Substitutions in a minibinder against UPF0235 protein ENM57_03375

The binder covered a helical surface of UPF0235 protein ENM57_03375, from a Desulfurococcaceae archaeon, where methionine, leucine and valine side chains lay among charged ones. All structures and binding outcomes here were computed, and none was measured in an assay.

Target sequence: MTLWVCAVSDDLRNKIMSIIMRNASESGEGVVVTIRVEEDGEEGLFVESDELVYRTPATIGSGRENAALVSFLARTLRIPSSRIDVVYGARERVKRIMISGIDLEELVLKLLRVIRLI

Starting binder: SPFLEQFSPEQRAYLREQLSIVFNYLEMRGNSPEDVSLERFERMLRATGGLEGMSDEDLRRFWEGFRNDPAFREWIRQ

Modelled complex:
């Protein structure tokens, strides 16, 4: 069963907003967000242990997990993929993603529609 | 409220939820709703998805209530 953050209590949603803000920072003309990538489970963006976790169908380390993450974010946030770049950790599980042309406020609010709890 | 009566119960519940998200975000940032411009309010509500089907007049009415009306805020926080 899919549980979307937008359908939960205010207290839990506020906690998730807080976690997003701790994993994102404004930089230049956009926001850098830290996301840990894992292989198992249904594709999606989740909150686990104060981290943002993207679960990917791709094999980690192949480079295809980066393309999958960028494509997922572009699709779910409705932001052109040309504005989304893996700027750190391309060969690591913990990655930093630059999303250009957006501020922290807008990203946090958009991510609340994307993040799943299960 | 006569303004809210024009919306279906389903629309009101959805709009209330999106407005609650905006309000909670501002609270977490220490921002006062009284200081939020119409432009910023529109951008935030659009980010939550709350603008679908909303006229410019309705947007302004929601913004005015959001900023200045304790009864409207009570409705948001129910």
């Amino acid at each position: 069963m899919t549980l979307w953050v937008c359908a939960v209590s205010d207290d839990l949603r506020n906690k998730i907003m807080s976690i997003i803000m701790r994993n994102a920072s404004e930089s230049g003309e956009g926001v850098v967000v830290t996301i840990r990538v894992e292989e198992d489970g249904e594709e999606g963006l989740f909150v686990e242990s104060d981290e943002l976790v993207y679960r990917t169908p791709a094999t980690i380390g192949s480079g295809r997990e980066n393309a999958a993450l960028v494509s997922f974010l572009a699709r779910t946030l409705r932001i052109p993929s040309s504005r989304i770049d893996v700027v750190y950790g391309a060969r690591e599980r913990v990655k930093r993603i630059m999303i250009s042309g957006i501020d922290l406020e807008e990203l946090v609010l958009k991510l609340l529609r994307v993040i799943r709890l299960i | 409220s006569p303004f809210l009566e024009q919306f279906s119960p389903e629309q009101r519940a959805y709009l209330r939820e999106q407005l609650s998200i905006v309000f909670n975000y501002l609270e977490m940032r220490g921002n006062s709703p009284e200081d939020v411009s119409l432009e910023r309010f529109e951008r935030m509500l659009r980010a939550t998805g709350g603008l679908e089907g909303m006229s410019d007049e309705d947007l302004r009415r929601f913004w005015e209530g959001f900023r200045n009306d304790p009864a409207f805020r009570e409705w948001i926080r129910q």

The binder's helix 1 lay along target Asp10, Arg13, Asn14, Met17 and Met21, while helix 2 met target Asp103, Glu105, Glu106 and Leu109. Each mutant was compared with the working design, the best one up to that point.

Mutant 1. I21Y, Y25I and R29F together were predicted to impair binding severely. In helix 1, binder Ile21 had rested against target Arg13, Arg29 against Met21, and Tyr25 against Met17, Met21, Glu105, Val108 and Leu109. No reliable pose emerged, so losing the broad tyrosine ring was only a suspected cause.

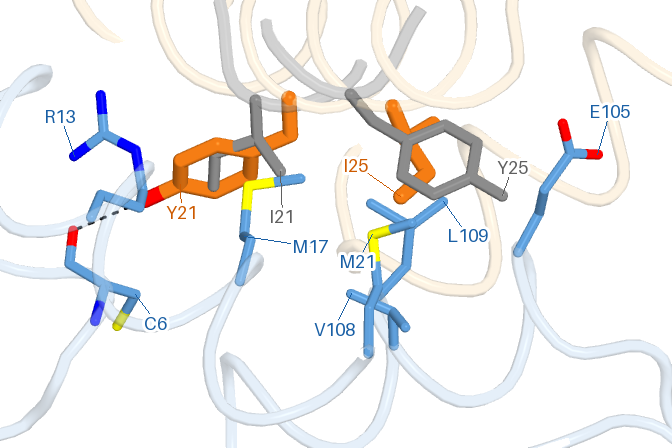
Y25I and I21Y near target Arg13, Met17, Met21 and Leu109, with old side chains gray, new ones orange and target residues blue. Throughout, dashed lines are the polar contacts of just the one model drawn; only those that persist from model to model count as bonds in the text.

Mutant 2. Q18H was predicted to improve binding. Neither glutamine nor histidine at this helix 1 position touched the target consistently, leaving the gain unexplained by contacts. This mutant became the working design.

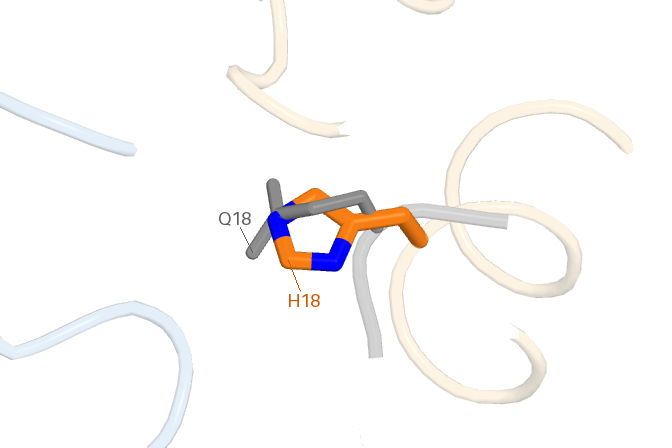
Q18H, with no target residue near enough to be drawn.

Mutant 3. With Y25H, R29N and A47D, predicted affinity decreased sharply. The mutant could not be placed with confidence. Histidine may have covered the target's hydrophobic patch less well than binder Tyr25, which had also hydrogen-bonded to the Glu105 backbone. Replacing binder Ala47 with aspartate may additionally have brought repulsion from target Glu106.

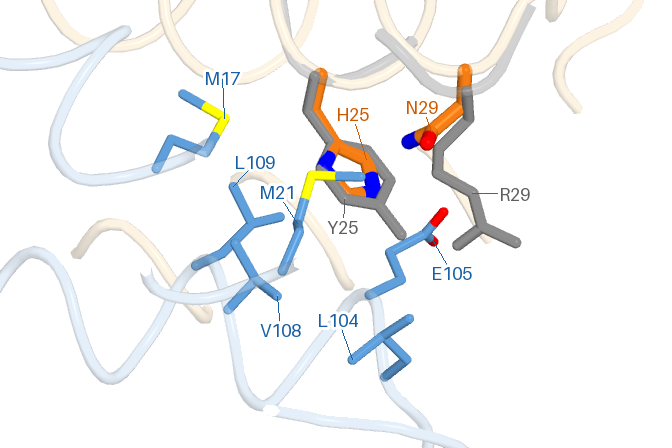
Y25H and R29N overlaid on the earlier pose, near target Met17, Met21, Glu105 and Leu109.

Mutant 4. E17H, I21R and R46Y gave a large predicted loss. Binder Glu17 had formed a salt bridge with target Arg13, which His17 only grazed. Binder Arg21 packed against Arg13 and Leu112, but put two positive charges close together, a plausible penalty. Binder Tyr46 made no lasting contact.

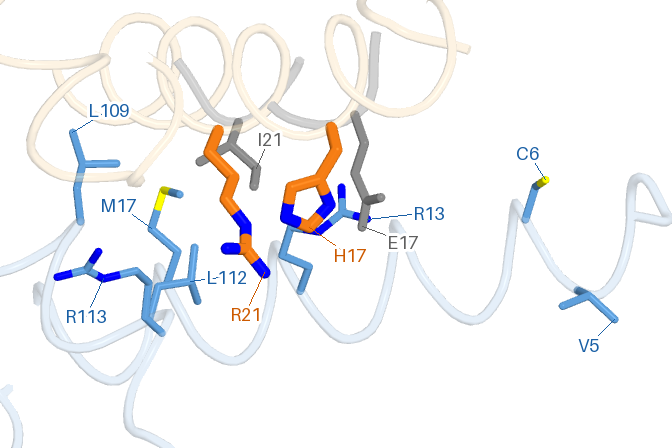
I21R and E17H near target Cys6, Arg13 and Leu112.

Mutant 5. The combination of R43H, M44R and G49W was predicted to bind far more weakly. No dependable pose was found. Binder Met44 in helix 2 had lain against target Glu105 and Leu109, where a charge might be hard to bury. The bulky loop tryptophan was another possible cause.

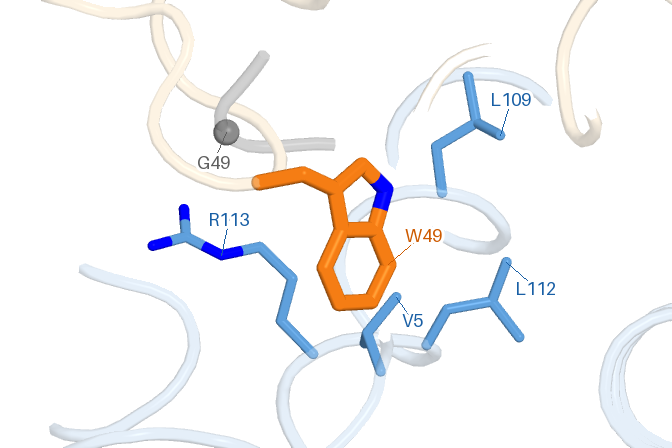
G49W overlaid on the earlier pose, near target Leu109, Leu112 and Arg113.

Mutant 6. A47G alone caused a large predicted loss. Binder Ala47 had packed against target Glu106 and Leu109, whereas glycine offered only a backbone hydrogen bond to Lys110. New polar contacts formed with target Glu105, but those to Asp10, Arg13 and Asn14 disappeared. Removing the methyl group probably cost packing and may have loosened helix 2.

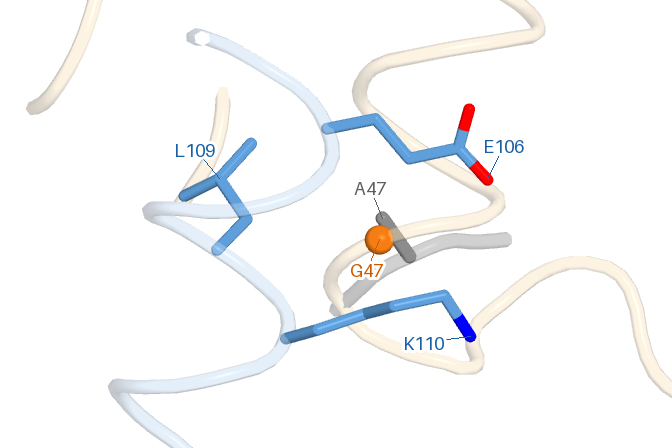
A47G beside target Glu106, Leu109 and Lys110.

Mutant 7. N24R with R29F was predicted to impair binding greatly. Binder Asn24 had hydrogen-bonded to target Asn14, while arginine formed a salt bridge with Asp10 instead. Binder Phe29 still touched target Met21, but Tyr25 and Met28 no longer did. The new ion pair apparently could not offset the disturbed packing.

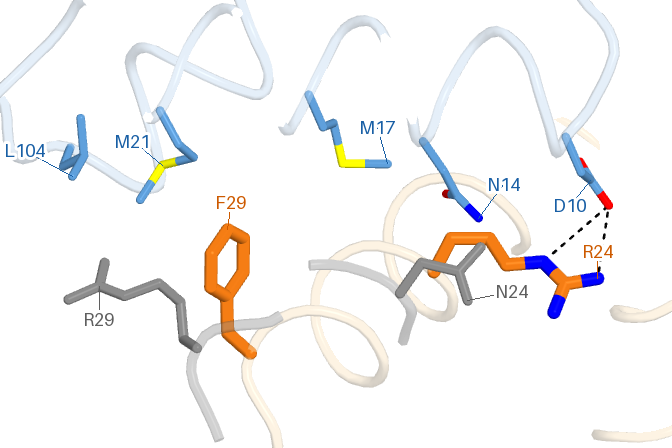
N24R and R29F near target Asp10, Asn14 and Met21.

Mutant 8. Predicted affinity decreased with I21L. Leucine kept isoleucine's contact with target Arg13 and added Cys6 and Arg113, yet the binder lost its salt bridges to Asp10 and Arg13 and its hydrogen bond to Asn14. Since the two side chains are equal in size, shape probably mattered to how helix 1 sat.

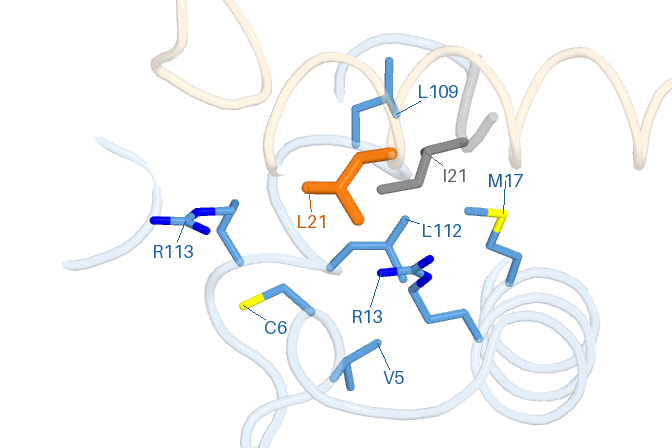
I21L among target Cys6, Arg13 and Arg113.

Mutant 9. E17A and A47H together produced a predicted gain. Binder Ala17 gave up the salt bridge to target Arg13 but stayed against Cys6, which binder Tyr14 now also touched. Binder His47 retained alanine's contacts with target Glu106 and Leu109 and extended to Lys110. The added packing may have outweighed the lost bridge, and both substitutions entered the working design.

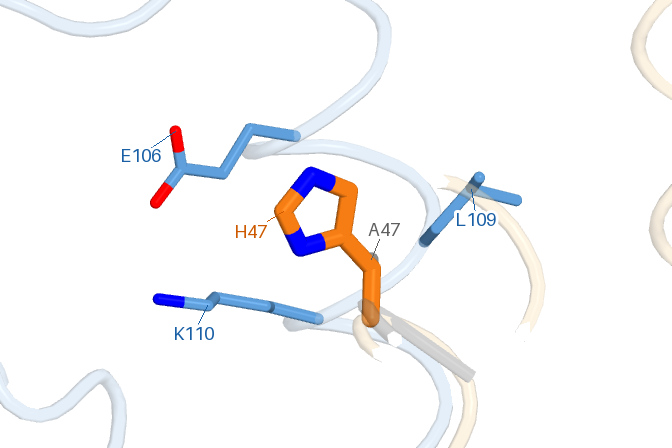
A47H beside target Glu106, Leu109 and Lys110.

Mutant 10. The I21W mutant was predicted to bind more weakly. Tryptophan kept isoleucine's contacts with target Val5 and Arg13 and reached Met17 and Leu112, but binder Ala17 lost touch with Cys6. The large ring may have nudged helix 1 out of place.

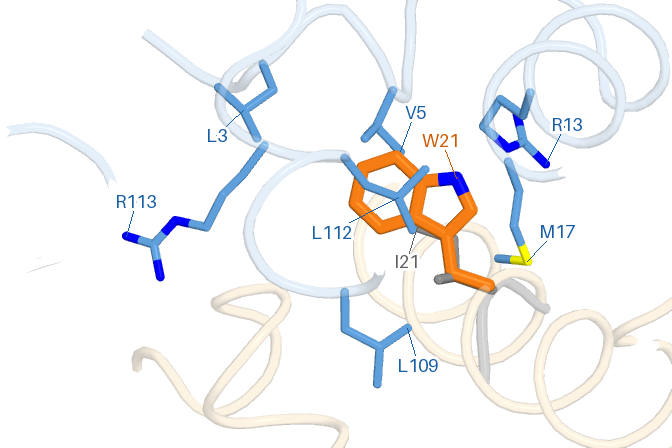
I21W among target Val5, Arg13, Met17 and Leu112.

Mutant 11. With Q11R, T48L and G50A, predicted affinity increased. Binder Thr48 in helix 2 had touched target Leu109, and leucine reached Leu112 as well, a good chemical match, although binder His47 left Lys110. Binder positions 11 and 50 had no stable target contact before or after, but indirect effects remained possible. All three substitutions were carried forward.

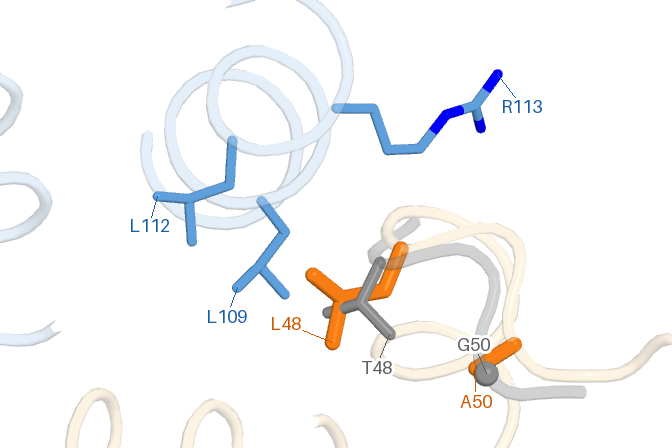
T48L and G50A near target Leu109, Leu112 and Arg113.

Mutant 12. Y14A, R16F and S20R were predicted to impair binding. Shortening binder Tyr14 nearly removed its contact with target Cys6. The salt bridge to target Asp10 passed from binder position 16 to Arg20, which, like Arg16 before it, lay near the positive Arg13. With binder Ile21 also leaving target Leu112, reduced packing seemed the likelier cause.

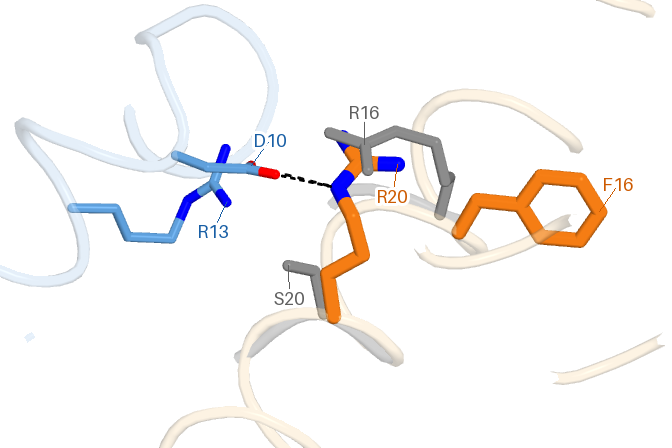
S20R and R16F near target Asp10 and Arg13.

Mutant 13. R40Y with R43V led to a steep decrease in predicted affinity. Binder Arg40 had packed against target Glu105 and formed a salt bridge with it, while Arg43 only brushed it. The pose became uncertain, but stripping positive charge from helix 2 opposite this glutamate was a reasonable explanation.

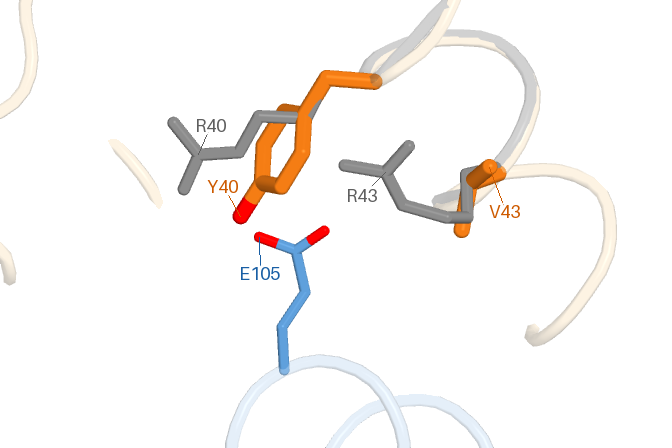
R40Y and R43V overlaid on the earlier pose, near target Glu105.

Mutant 14. L48Q and G49D left predicted binding essentially unchanged. Binder Gln48 largely gave up leucine's packing against target Leu109 and Leu112, while Asp49 in the loop gained salt bridges to target Arg78 and Arg113. The effects may have cancelled, and the working design stayed as it was.

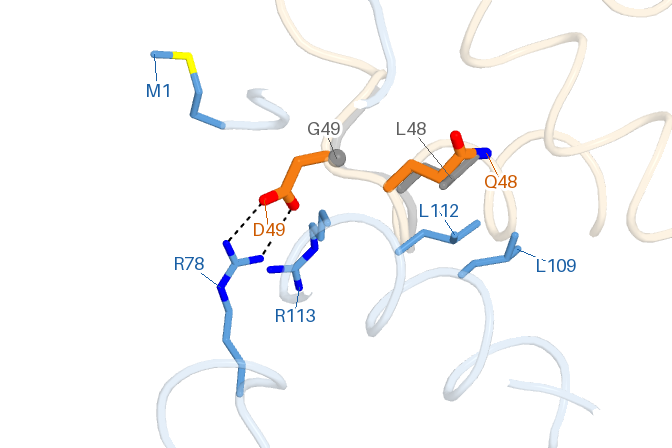
L48Q and G49D near target Arg78, Leu109, Leu112 and Arg113.

Mutant 15. M28F and M44F brought a large predicted loss. Binder Met28 had fitted against target Asn14, Met17 and Met21, whereas phenylalanine met Met21 and Arg22. Binder Phe44 kept methionine's partners, but the pose shifted, breaking the contacts of binder Ala17 with target Cys6 and Ile21 with Leu112. Rigid rings may have fitted less readily than flexible methionines.

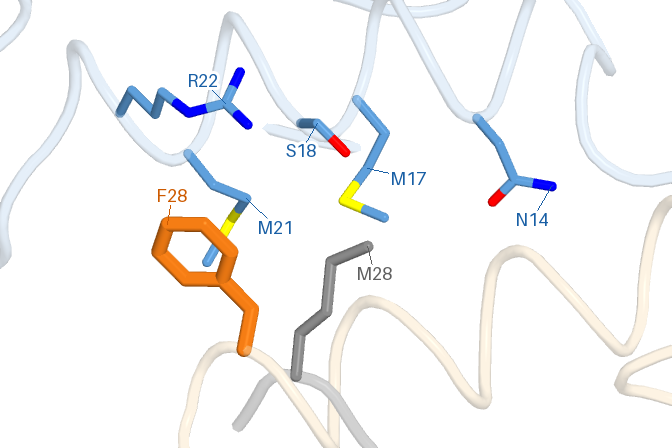
M28F near target Asn14, Met17, Met21 and Arg22.

Mutant 16. Combining H18T with I21W was predicted to weaken binding greatly. Binder Thr18 hydrogen-bonded to target Trp4, and Trp21 spread to Trp4, Met17, Val108 and Leu109. However, the binder lost its Ala17 contact with target Cys6, its Asn24 bond to Asn14 and its Tyr25 packing on Met21. As in mutant 10, the tryptophan's reach seemed to come at its neighbors' expense.

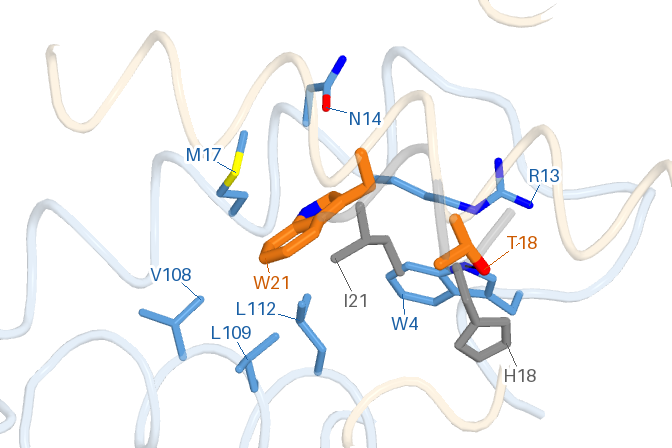
I21W and H18T near target Trp4, Arg13, Met17 and Leu109.

The best design overall was mutant 11, carrying Q11R, E17A, Q18H, A47H, T48L and G50A. It was predicted to bind far more tightly than the starting binder, with a confidently modelled interface.

Final binder: SPFLEQFSPERRAYLRAHLSIVFNYLEMRGNSPEDVSLERFERMLRHLGALEGMSDEDLRRFWEGFRNDPAFREWIRQ

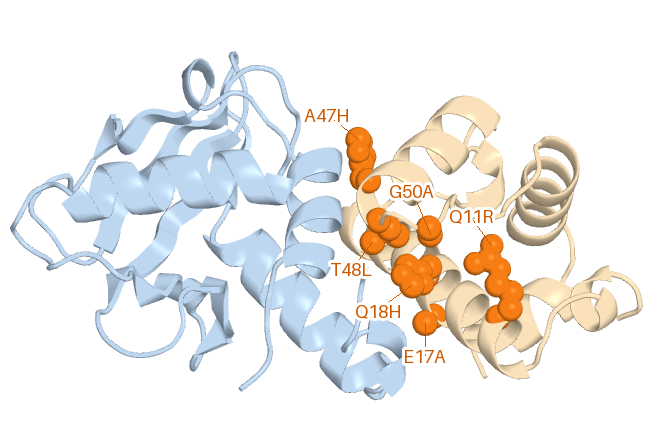
The final complex, with the target pale blue, the binder pale orange and side chains that differ from the start shown as orange spheres.

The predictions favored a hydrophobic center, with binder Tyr25 across target Met17, Met21, Glu105, Val108 and Leu109, flanked by flexible methionines at 28 and 44. Binder position 21 preferred isoleucine against target Val5, Arg13 and Leu112. Position 47 appeared to need a side chain against target Glu106 and Leu109, with histidine in the best design. Leucine at 48 suited target Leu109 and Leu112, though glutamine paired with Asp49 did about as well.

Around that center, the favored design placed binder Tyr14 and Ala17 against target Cys6, and matched Arg16 with target Asp10, Asn24 with Asn14, and Arg40 with Glu105. The clearest substitutions to avoid were glycine at 47 and leucine or tryptophan at 21. Replacements at 24, 25, 28, 29, 40 and 44 also accompanied large predicted losses, though only in combinations. Extra contacts at one position tended not to help when they displaced established ones elsewhere.